# Mutating a nanobody against a Saccharomonospora ClpS domain protein

The target is the adaptor protein ClpS core domain-containing protein from Saccharomonospora.

Target sequence: MRSCDDAPVPDYQWFVRIHDDDTTSMIVALYLLHRLCGVAWPQAAQLTVAVQRKGFADVAACASRDEAEGLVVALQRGGLRATLRCR

Starting nanobody, numbered sequentially rather than by an antibody scheme: DVQLVESGGGLVQAGGSLRLSCAASGFNIDDALVYWGRQAPGKGREWVSGIIISVRFIAYAKSVKGRFTISRDNAKNTLYLQMNNLKPEDTALYYCAREDNNPDAPAYWGQGTQVTVSS

The predicted pose of the binder on its target:
Amino acid sequence: MRSCDDAPVPDYQWFVRIHDDDTTSMIVALYLLHRLCGVAWPQAAQLTVAVQRKGFADVAACASRDEAEGLVVALQRGGLRATLRCR
Amino acid sequence: DVQLVESGGGLVQAGGSLRLSCAASGFNIDDALVYWGRQAPGKGREWVSGIIISVRFIAYAKSVKGRFTISRDNAKNTLYLQMNNLKPEDTALYYCAREDNNPDAPAYWGQGTQVTVSS
């Protein structure tokens, strides 16, 4: 994770990004996005397709860095390549 | 209420084909995840193939990709699984299921239809 550590904290929106890799099962991604990120099934499917087409997708916006880091860890434990991002 | 009723199972020799049906009643399935799963004797449930109708999303387990085809008939509210080039390891109780967008809502599944593939 880069650049977010250099920025003023109060004005940033924290995002969780997942990345395509050769080992990610589409089914696993679909379920983890629905269960962990709280997205409806159609949105989970669209995100999974976007990851395959573009190499990544932003899948959650979080109110705090701690919340986003927790979600990143949860997604990683489920087998997805997830990173923290900020705006 | 919600009902899911599977049919089309049976005994078939390896290399053969079967077409399973899942007749659904009781609600709008357009945004839900609707899928086929299977359970072999003494093993856990395995996800086979699923569909999300509203966005034309279809996915298959690696073990069946290229051999199985999921489809639907909206007029009959029925989900199908065409199974070609069947193998003994495909032997299982096949069931269809529906998962709602509400994570607290129960999943619905049918009683299943037995598929037995002899070698």

All structures and outcomes here come from computational predictions of the binding interface, and none has been measured.

## CDR1 and CDR2 near target P42 and Y31

Round 1 tries V55I in the nanobody's CDR2, where the valine rests against target P42 and Q46. The mutation is expected to hurt, so the starting design remains the current lead. The variant cannot be placed reliably on the target, though one possibility is that the site has little room for an extra carbon.

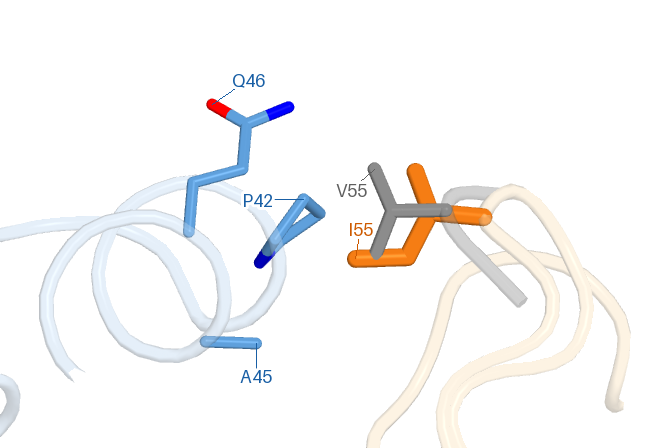
V55I near target P42, A45 and Q46, with the old side chain in gray, the new one in orange and target residues in blue. These views use one predicted model apiece and draw its polar contacts as dashes; the text goes by what most predictions agree on, which may be fewer bonds.

Round 2 makes D31L in CDR1, replacing an aspartate that also lies against target P42. This is expected to hurt and is dropped. No dependable binding geometry emerges, so it is only a guess that the position prefers a polar side chain to a greasy one.

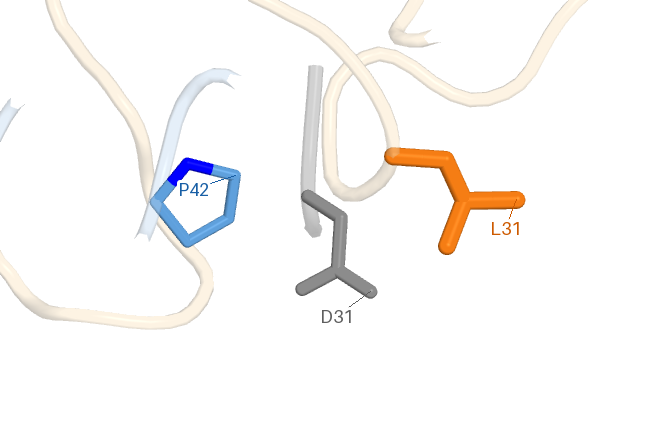
D31L beside target P42.

In round 3, Y35D replaces a CDR1 tyrosine that only grazes target Y31. It is expected to hurt badly, and the placement of the nanobody becomes uncertain. So slight a contact hardly explains the loss. This position usually lies near the core of the fold, where a new charge may be costly to shield from water.

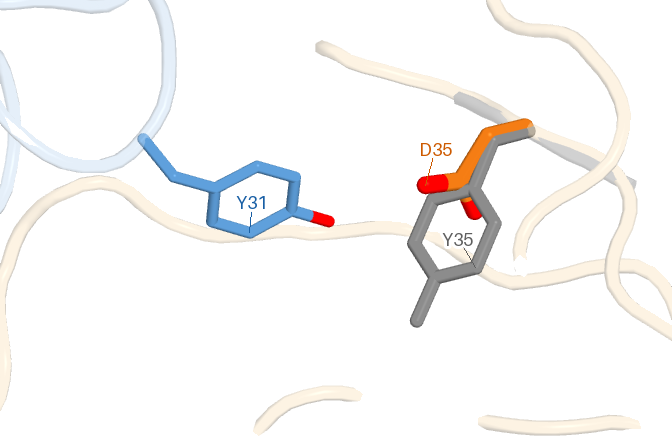
Y35D overlaid on the earlier design's pose, with target Y31.

Round 4 combines A32V, L33V, F57Y and E99G. Binder A32 brushes target W41, L33 sits against target L30, Y31 and W41, and F57 covers target M26, L30, A45 and V49. Binder E99 touches target Y31 and W41, with a salt bridge to R35 and a backbone hydrogen bond to W41.

The set is expected to hurt a great deal, and it yields no trustworthy complex. A shorter hydrophobe, a hydroxyl near a nonpolar patch and a missing charge partner could all contribute, but their effects cannot be separated.

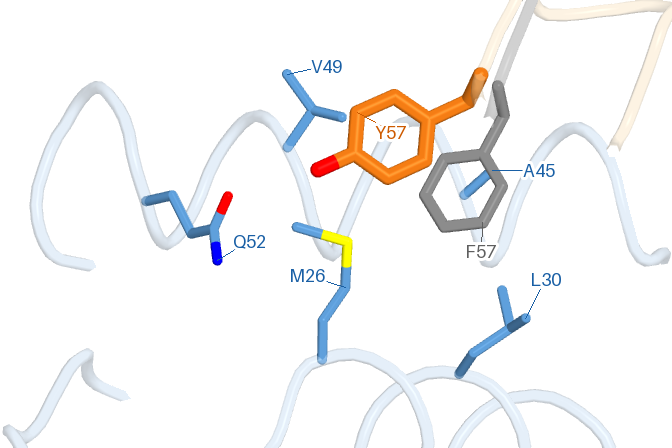
F57Y overlaid on the earlier design's pose, among target M26, L30, A45, V49 and Q52.

## CDR3 and the surface around target R35 and W41

Round 5 tests A107I at a CDR3 alanine with no consistent target contact. It is expected to help, and this variant becomes the current lead. The isoleucine makes no lasting contact either, so the contacts do not explain the gain. A larger, branched side chain might steady the base of the loop.

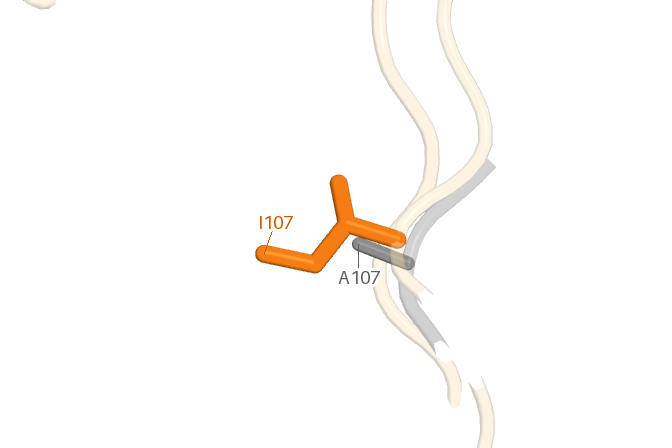
A107I, with no target residue close enough to draw.

Round 6 adds F57K, A59V, E99D and D100V to that lead. Binder F57 occupies the target's M26, L30, A45 and V49 patch, while A59 skims target M26 and I27. Binder E99 has its earlier contacts plus a hydrogen bond to target Y31, and D100 makes a backbone hydrogen bond to target W41.

Together they are expected to hurt severely, and the prediction settles on no convincing arrangement. A charged lysine on a hydrophobic patch is a plausible culprit, though it is not tested alone.

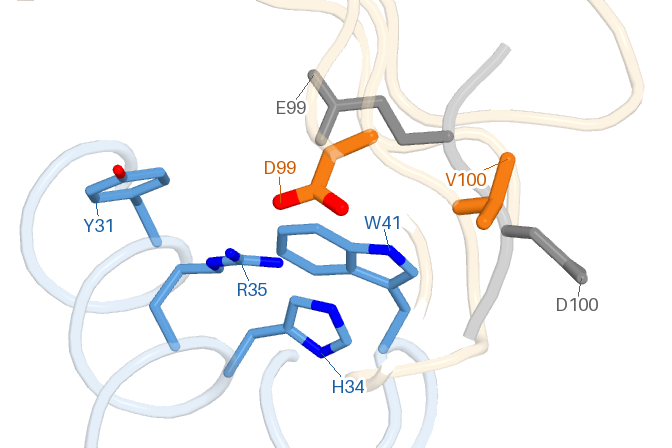
E99D and D100V with target Y31, H34, R35 and W41.

Round 7 takes E99D by itself, shortening the glutamate that reaches target Y31, R35 and W41. The change is expected to hurt, so the current lead keeps E99. Aspartate preserves the salt bridge to target R35 and both interactions with W41, but it neither touches nor hydrogen-bonds to Y31. Binder V55 also loses target Q46. The shorter reach probably accounts for the cost.

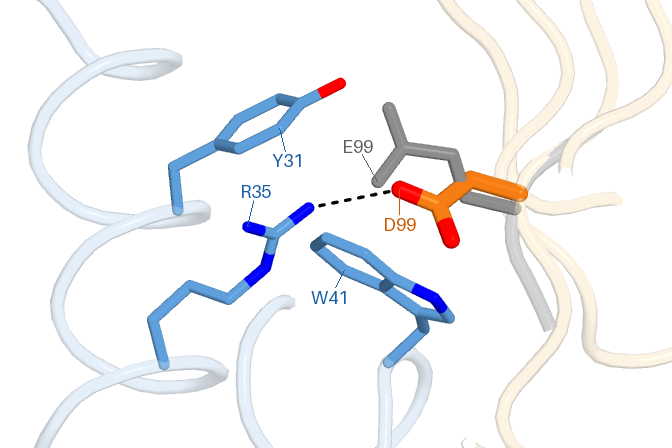
E99D beside target Y31, R35 and W41.

Round 8 brings I52W, F57L, E99F and N101Y. Binder I52 nestles against target L30, W41 and P42, F57 covers the patch around target M26, and E99 pairs with target R35. Binder N101 touches target A40 and hydrogen-bonds to the backbone of W41.

This combination is expected to hurt heavily, with no reliable placement to inspect. Three new aromatic rings may crowd the area around target W41 while removing polar interactions, but no single mutation can be blamed.

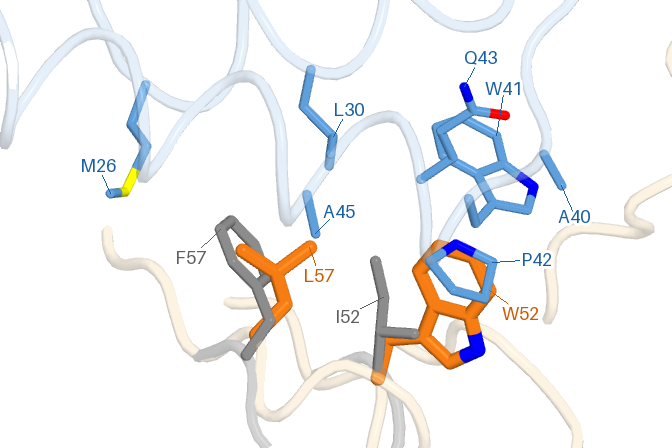
F57L and I52W overlaid on the earlier design's pose, with target residues including M26, L30, W41 and P42.

Round 9 is A32Y, at the CDR1 alanine in glancing contact with target W41. It is expected to hurt substantially, and the bound arrangement is uncertain. A tyrosine ring may not fit here without reshaping the loop.

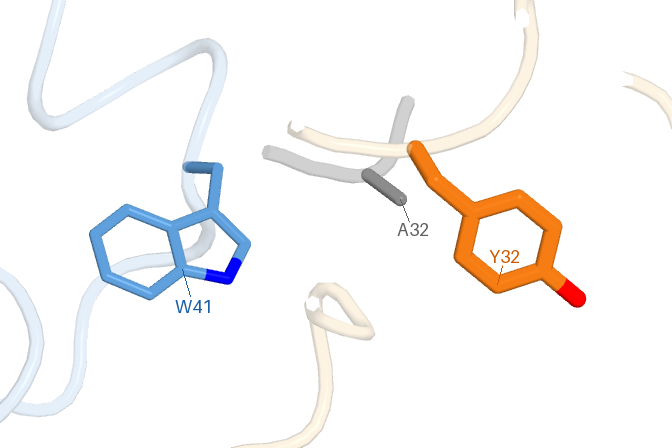
A32Y overlaid on the earlier design's pose, next to target W41.

## Across the CDRs, from target P42 to D22

Round 10 repeats V55I, now alongside A107I, with the valine still touching target P42 and Q46. Again it is expected to hurt. The isoleucine keeps only target P42, while binder I52 loses target L30 and binder F57 loses target V49. This suggests that extra bulk nudges CDR2 away from the hydrophobic surface.

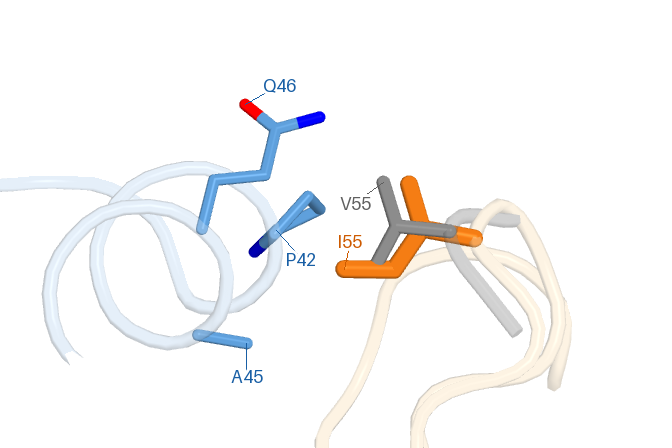
V55I with target P42, A45 and Q46.

Round 11 combines D31N, Y35G, E99D and D104G. Going in, binder D31 lies against target P42, Y35 grazes target Y31, and E99 engages target Y31, R35 and W41. Binder D104 has no persistent partner. The set is expected to help greatly, and all four mutations join A107I in the current lead.

Binder N31 now brushes target W41, G35 makes no stable contact, and G104 just reaches target R35. Binder D99 holds target R35 and W41 as in round 7. Elsewhere, binder L33 trades target L30 and Y31 for I27, and binder I52 leaves target P42. Binder A59 settles onto target M26, and framework K62 gains a hydrogen bond to the backbone of target D22.

The nanobody appears to have reseated itself, perhaps because the glycines free up space and loosen CDR3. No single mutation can take the credit, and the contrast with E99D alone suggests that context matters.

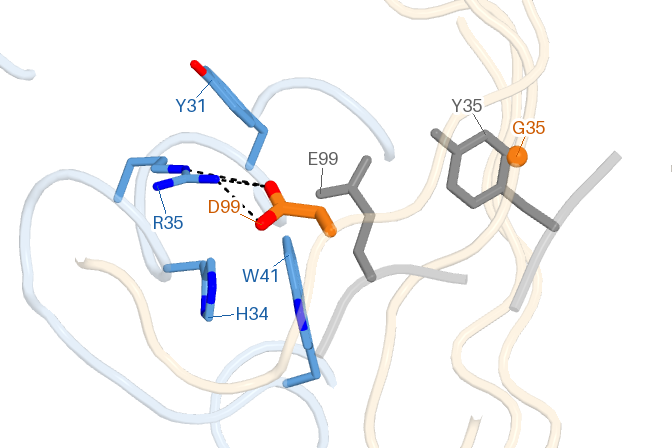
E99D and Y35G with target Y31, H34, R35 and W41.

## The end of CDR3 at target Y31 and R35

Round 12 tries A105S, where the alanine makes a backbone hydrogen bond to target R35. It is expected to make little difference, and the current lead stays as it is. Serine keeps the same bond, consistent with an interaction that does not depend on this small side chain.

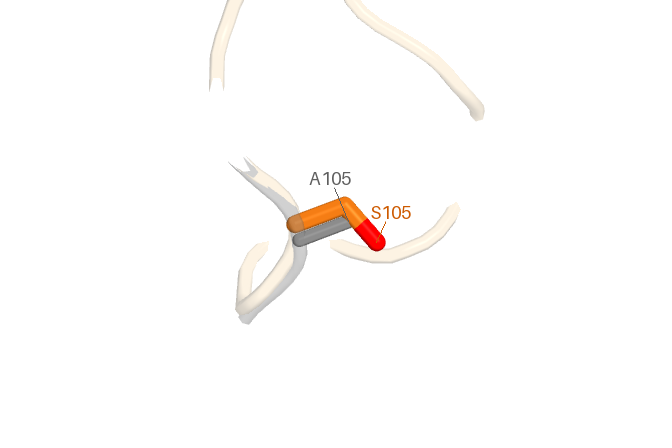
A105S, with no target residue near enough to be shown.

Round 13 makes I107N. In the current lead, this isoleucine now leans on target Y31 and R35. Replacing it is expected to hurt. Asparagine hydrogen-bonds to target Y31 but gives up the packing, and binder F57 shifts from target M26 toward T48. The new bond apparently does not repay the lost nonpolar contact.

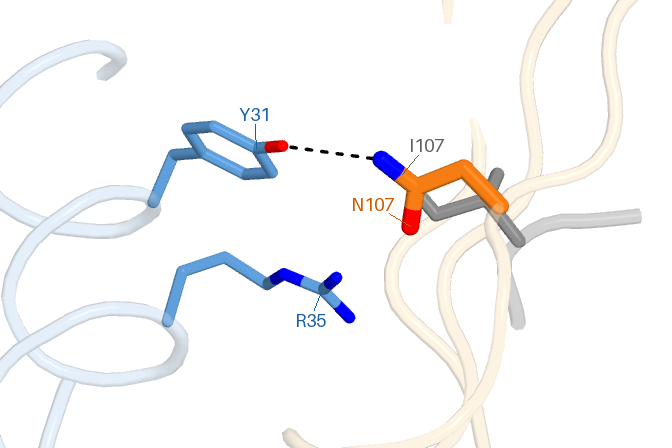
I107N beside target Y31 and R35.

## CDR2 and CDR3 along the target helices

Round 14 introduces G50L at a CDR2 glycine that lightly meets target I27. The mutation is expected to hurt considerably. Leucine does contact target I27 and L30, and binder L33 and D99 both pick up target Y31. However, binder L33 loses target I27, A59 loses target M26, and K62 loses its backbone hydrogen bond to target S25. The added bulk seems to act as a wedge, partly undoing the fit from round 11.

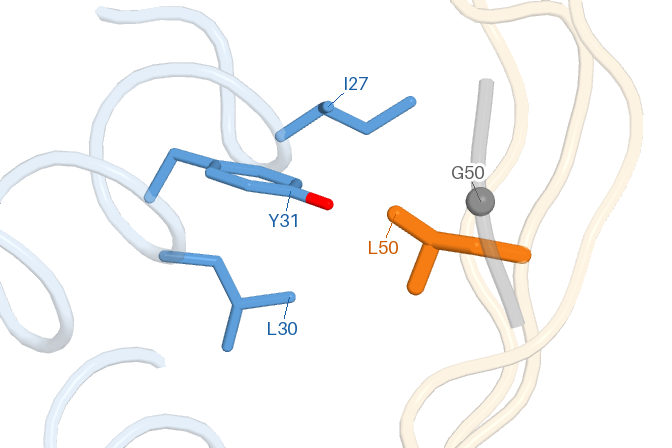
G50L with target I27, L30 and Y31.

Round 15 groups F57W, A59E, D99L and P103L. Binder F57 covers its usual hydrophobic patch, A59 touches target M26 and I27, and D99 holds target R35 and W41. Binder P103 rests on target H34 and G38, with a backbone hydrogen bond to R35. The group is expected to hurt sharply.

Binder W57 swaps target V49 for I27 and hydrogen-bonds to T48, while binder E59 adds a hydrogen bond to target Q52. Binder L99 contacts only target Y31, and L103 lies against target H34 and R35 without the backbone bond. Framework W47 also loses target Y31. The loss of CDR3's polar anchors may outweigh the new bonds, although the mutations are not tested separately.

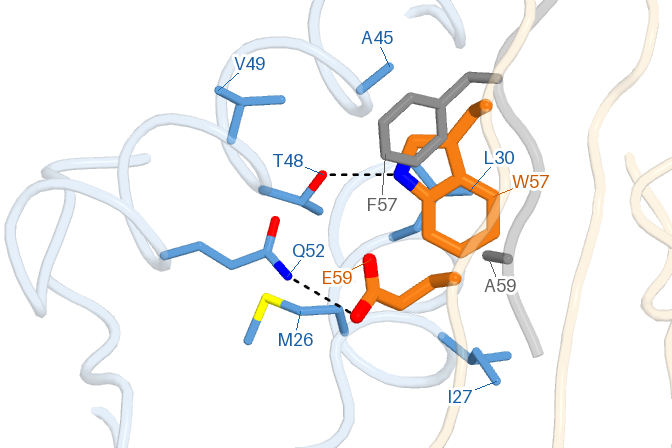
F57W and A59E among target M26, I27, L30, A45, T48, V49 and Q52.

Round 16 tests N101F, at an asparagine that touches target A40 and W41 and hydrogen-bonds to the W41 backbone. This is expected to hurt. Phenylalanine merely skims target H34 and W41, binder F57 slides from target M26 to T48, and binder K62 stops packing against target S25. The likely problem is that a nonpolar ring cannot replace the amide's hydrogen bond.

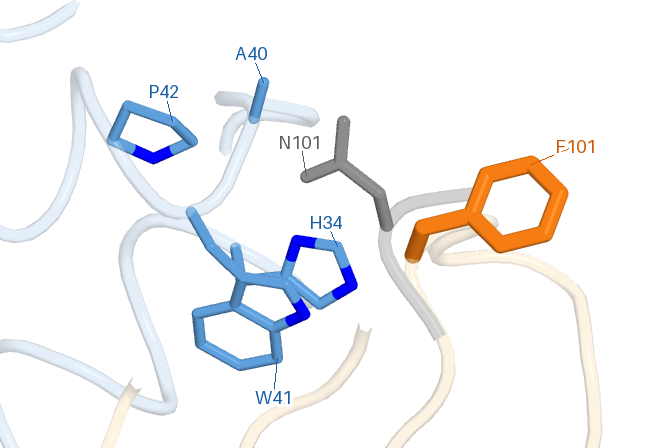
N101F near target H34, A40, W41 and P42.

Round 17 makes I52L, where isoleucine sits against target L30 and W41. The swap is expected to hurt and is not kept. Leucine has the same partners, while binder F57 gains target T48 and binder N101 loses target A40. These small shifts do not clearly explain the result, though the position of the side chain's branch may matter.

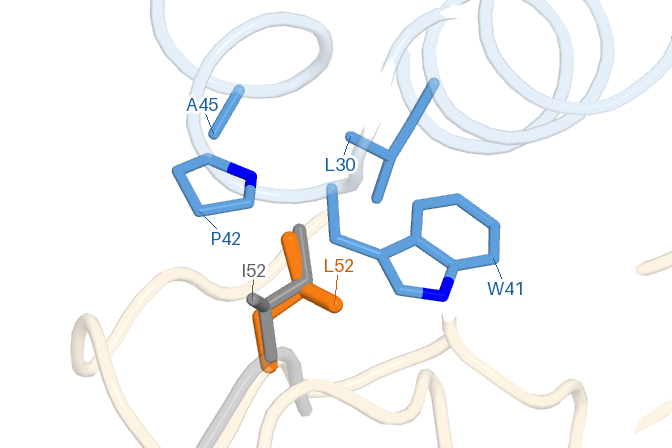
I52L with target L30, W41, P42 and A45.

## The whole interface

The best design overall is the lead from round 11, carrying D31N, Y35G, E99D, D104G and A107I. It is predicted to be far better than the start, with moderate confidence in the modelled interface.

Final sequence: DVQLVESGGGLVQAGGSLRLSCAASGFNIDNALVGWGRQAPGKGREWVSGIIISVRFIAYAKSVKGRFTISRDNAKNTLYLQMNNLKPEDTALYYCARDDNNPGAPIYWGQGTQVTVSS

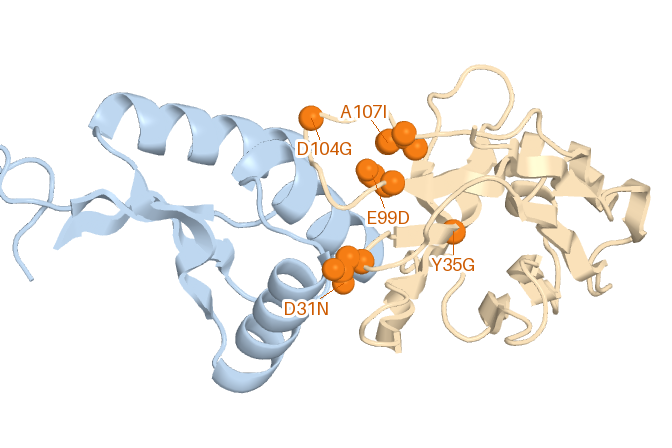
The final complex, with the target in pale blue, the binder in pale orange and side chains that differ from the start as orange spheres.

The predictions favor a closely fitted hydrophobic face against the target's helices. Binder F57 covers target M26, L30, A45 and V49, while binder L33, W47, I52 and V55 together meet target I27, L30, Y31, W41 and P42. At the edge, framework Y60 and K62 add hydrogen bonds to target I27, S25 and D22, although neither is tested by mutation.

In CDR3, they favor an acid at 99 to pair with target R35, with its best length apparently depending on the surrounding residues. They also favor asparagine at 101 for the backbone of target W41, and a nonpolar isoleucine at 107 against target Y31 and R35. Binder D100, P103 and A105 support this region through backbone hydrogen bonds.

The predictions argue against added bulk at binder positions 32, 50 and 55, leucine at 31 or 52, and aspartate at 35. They favor keeping the small positions small and the polar anchors intact, even when a substitution offers new contacts of its own.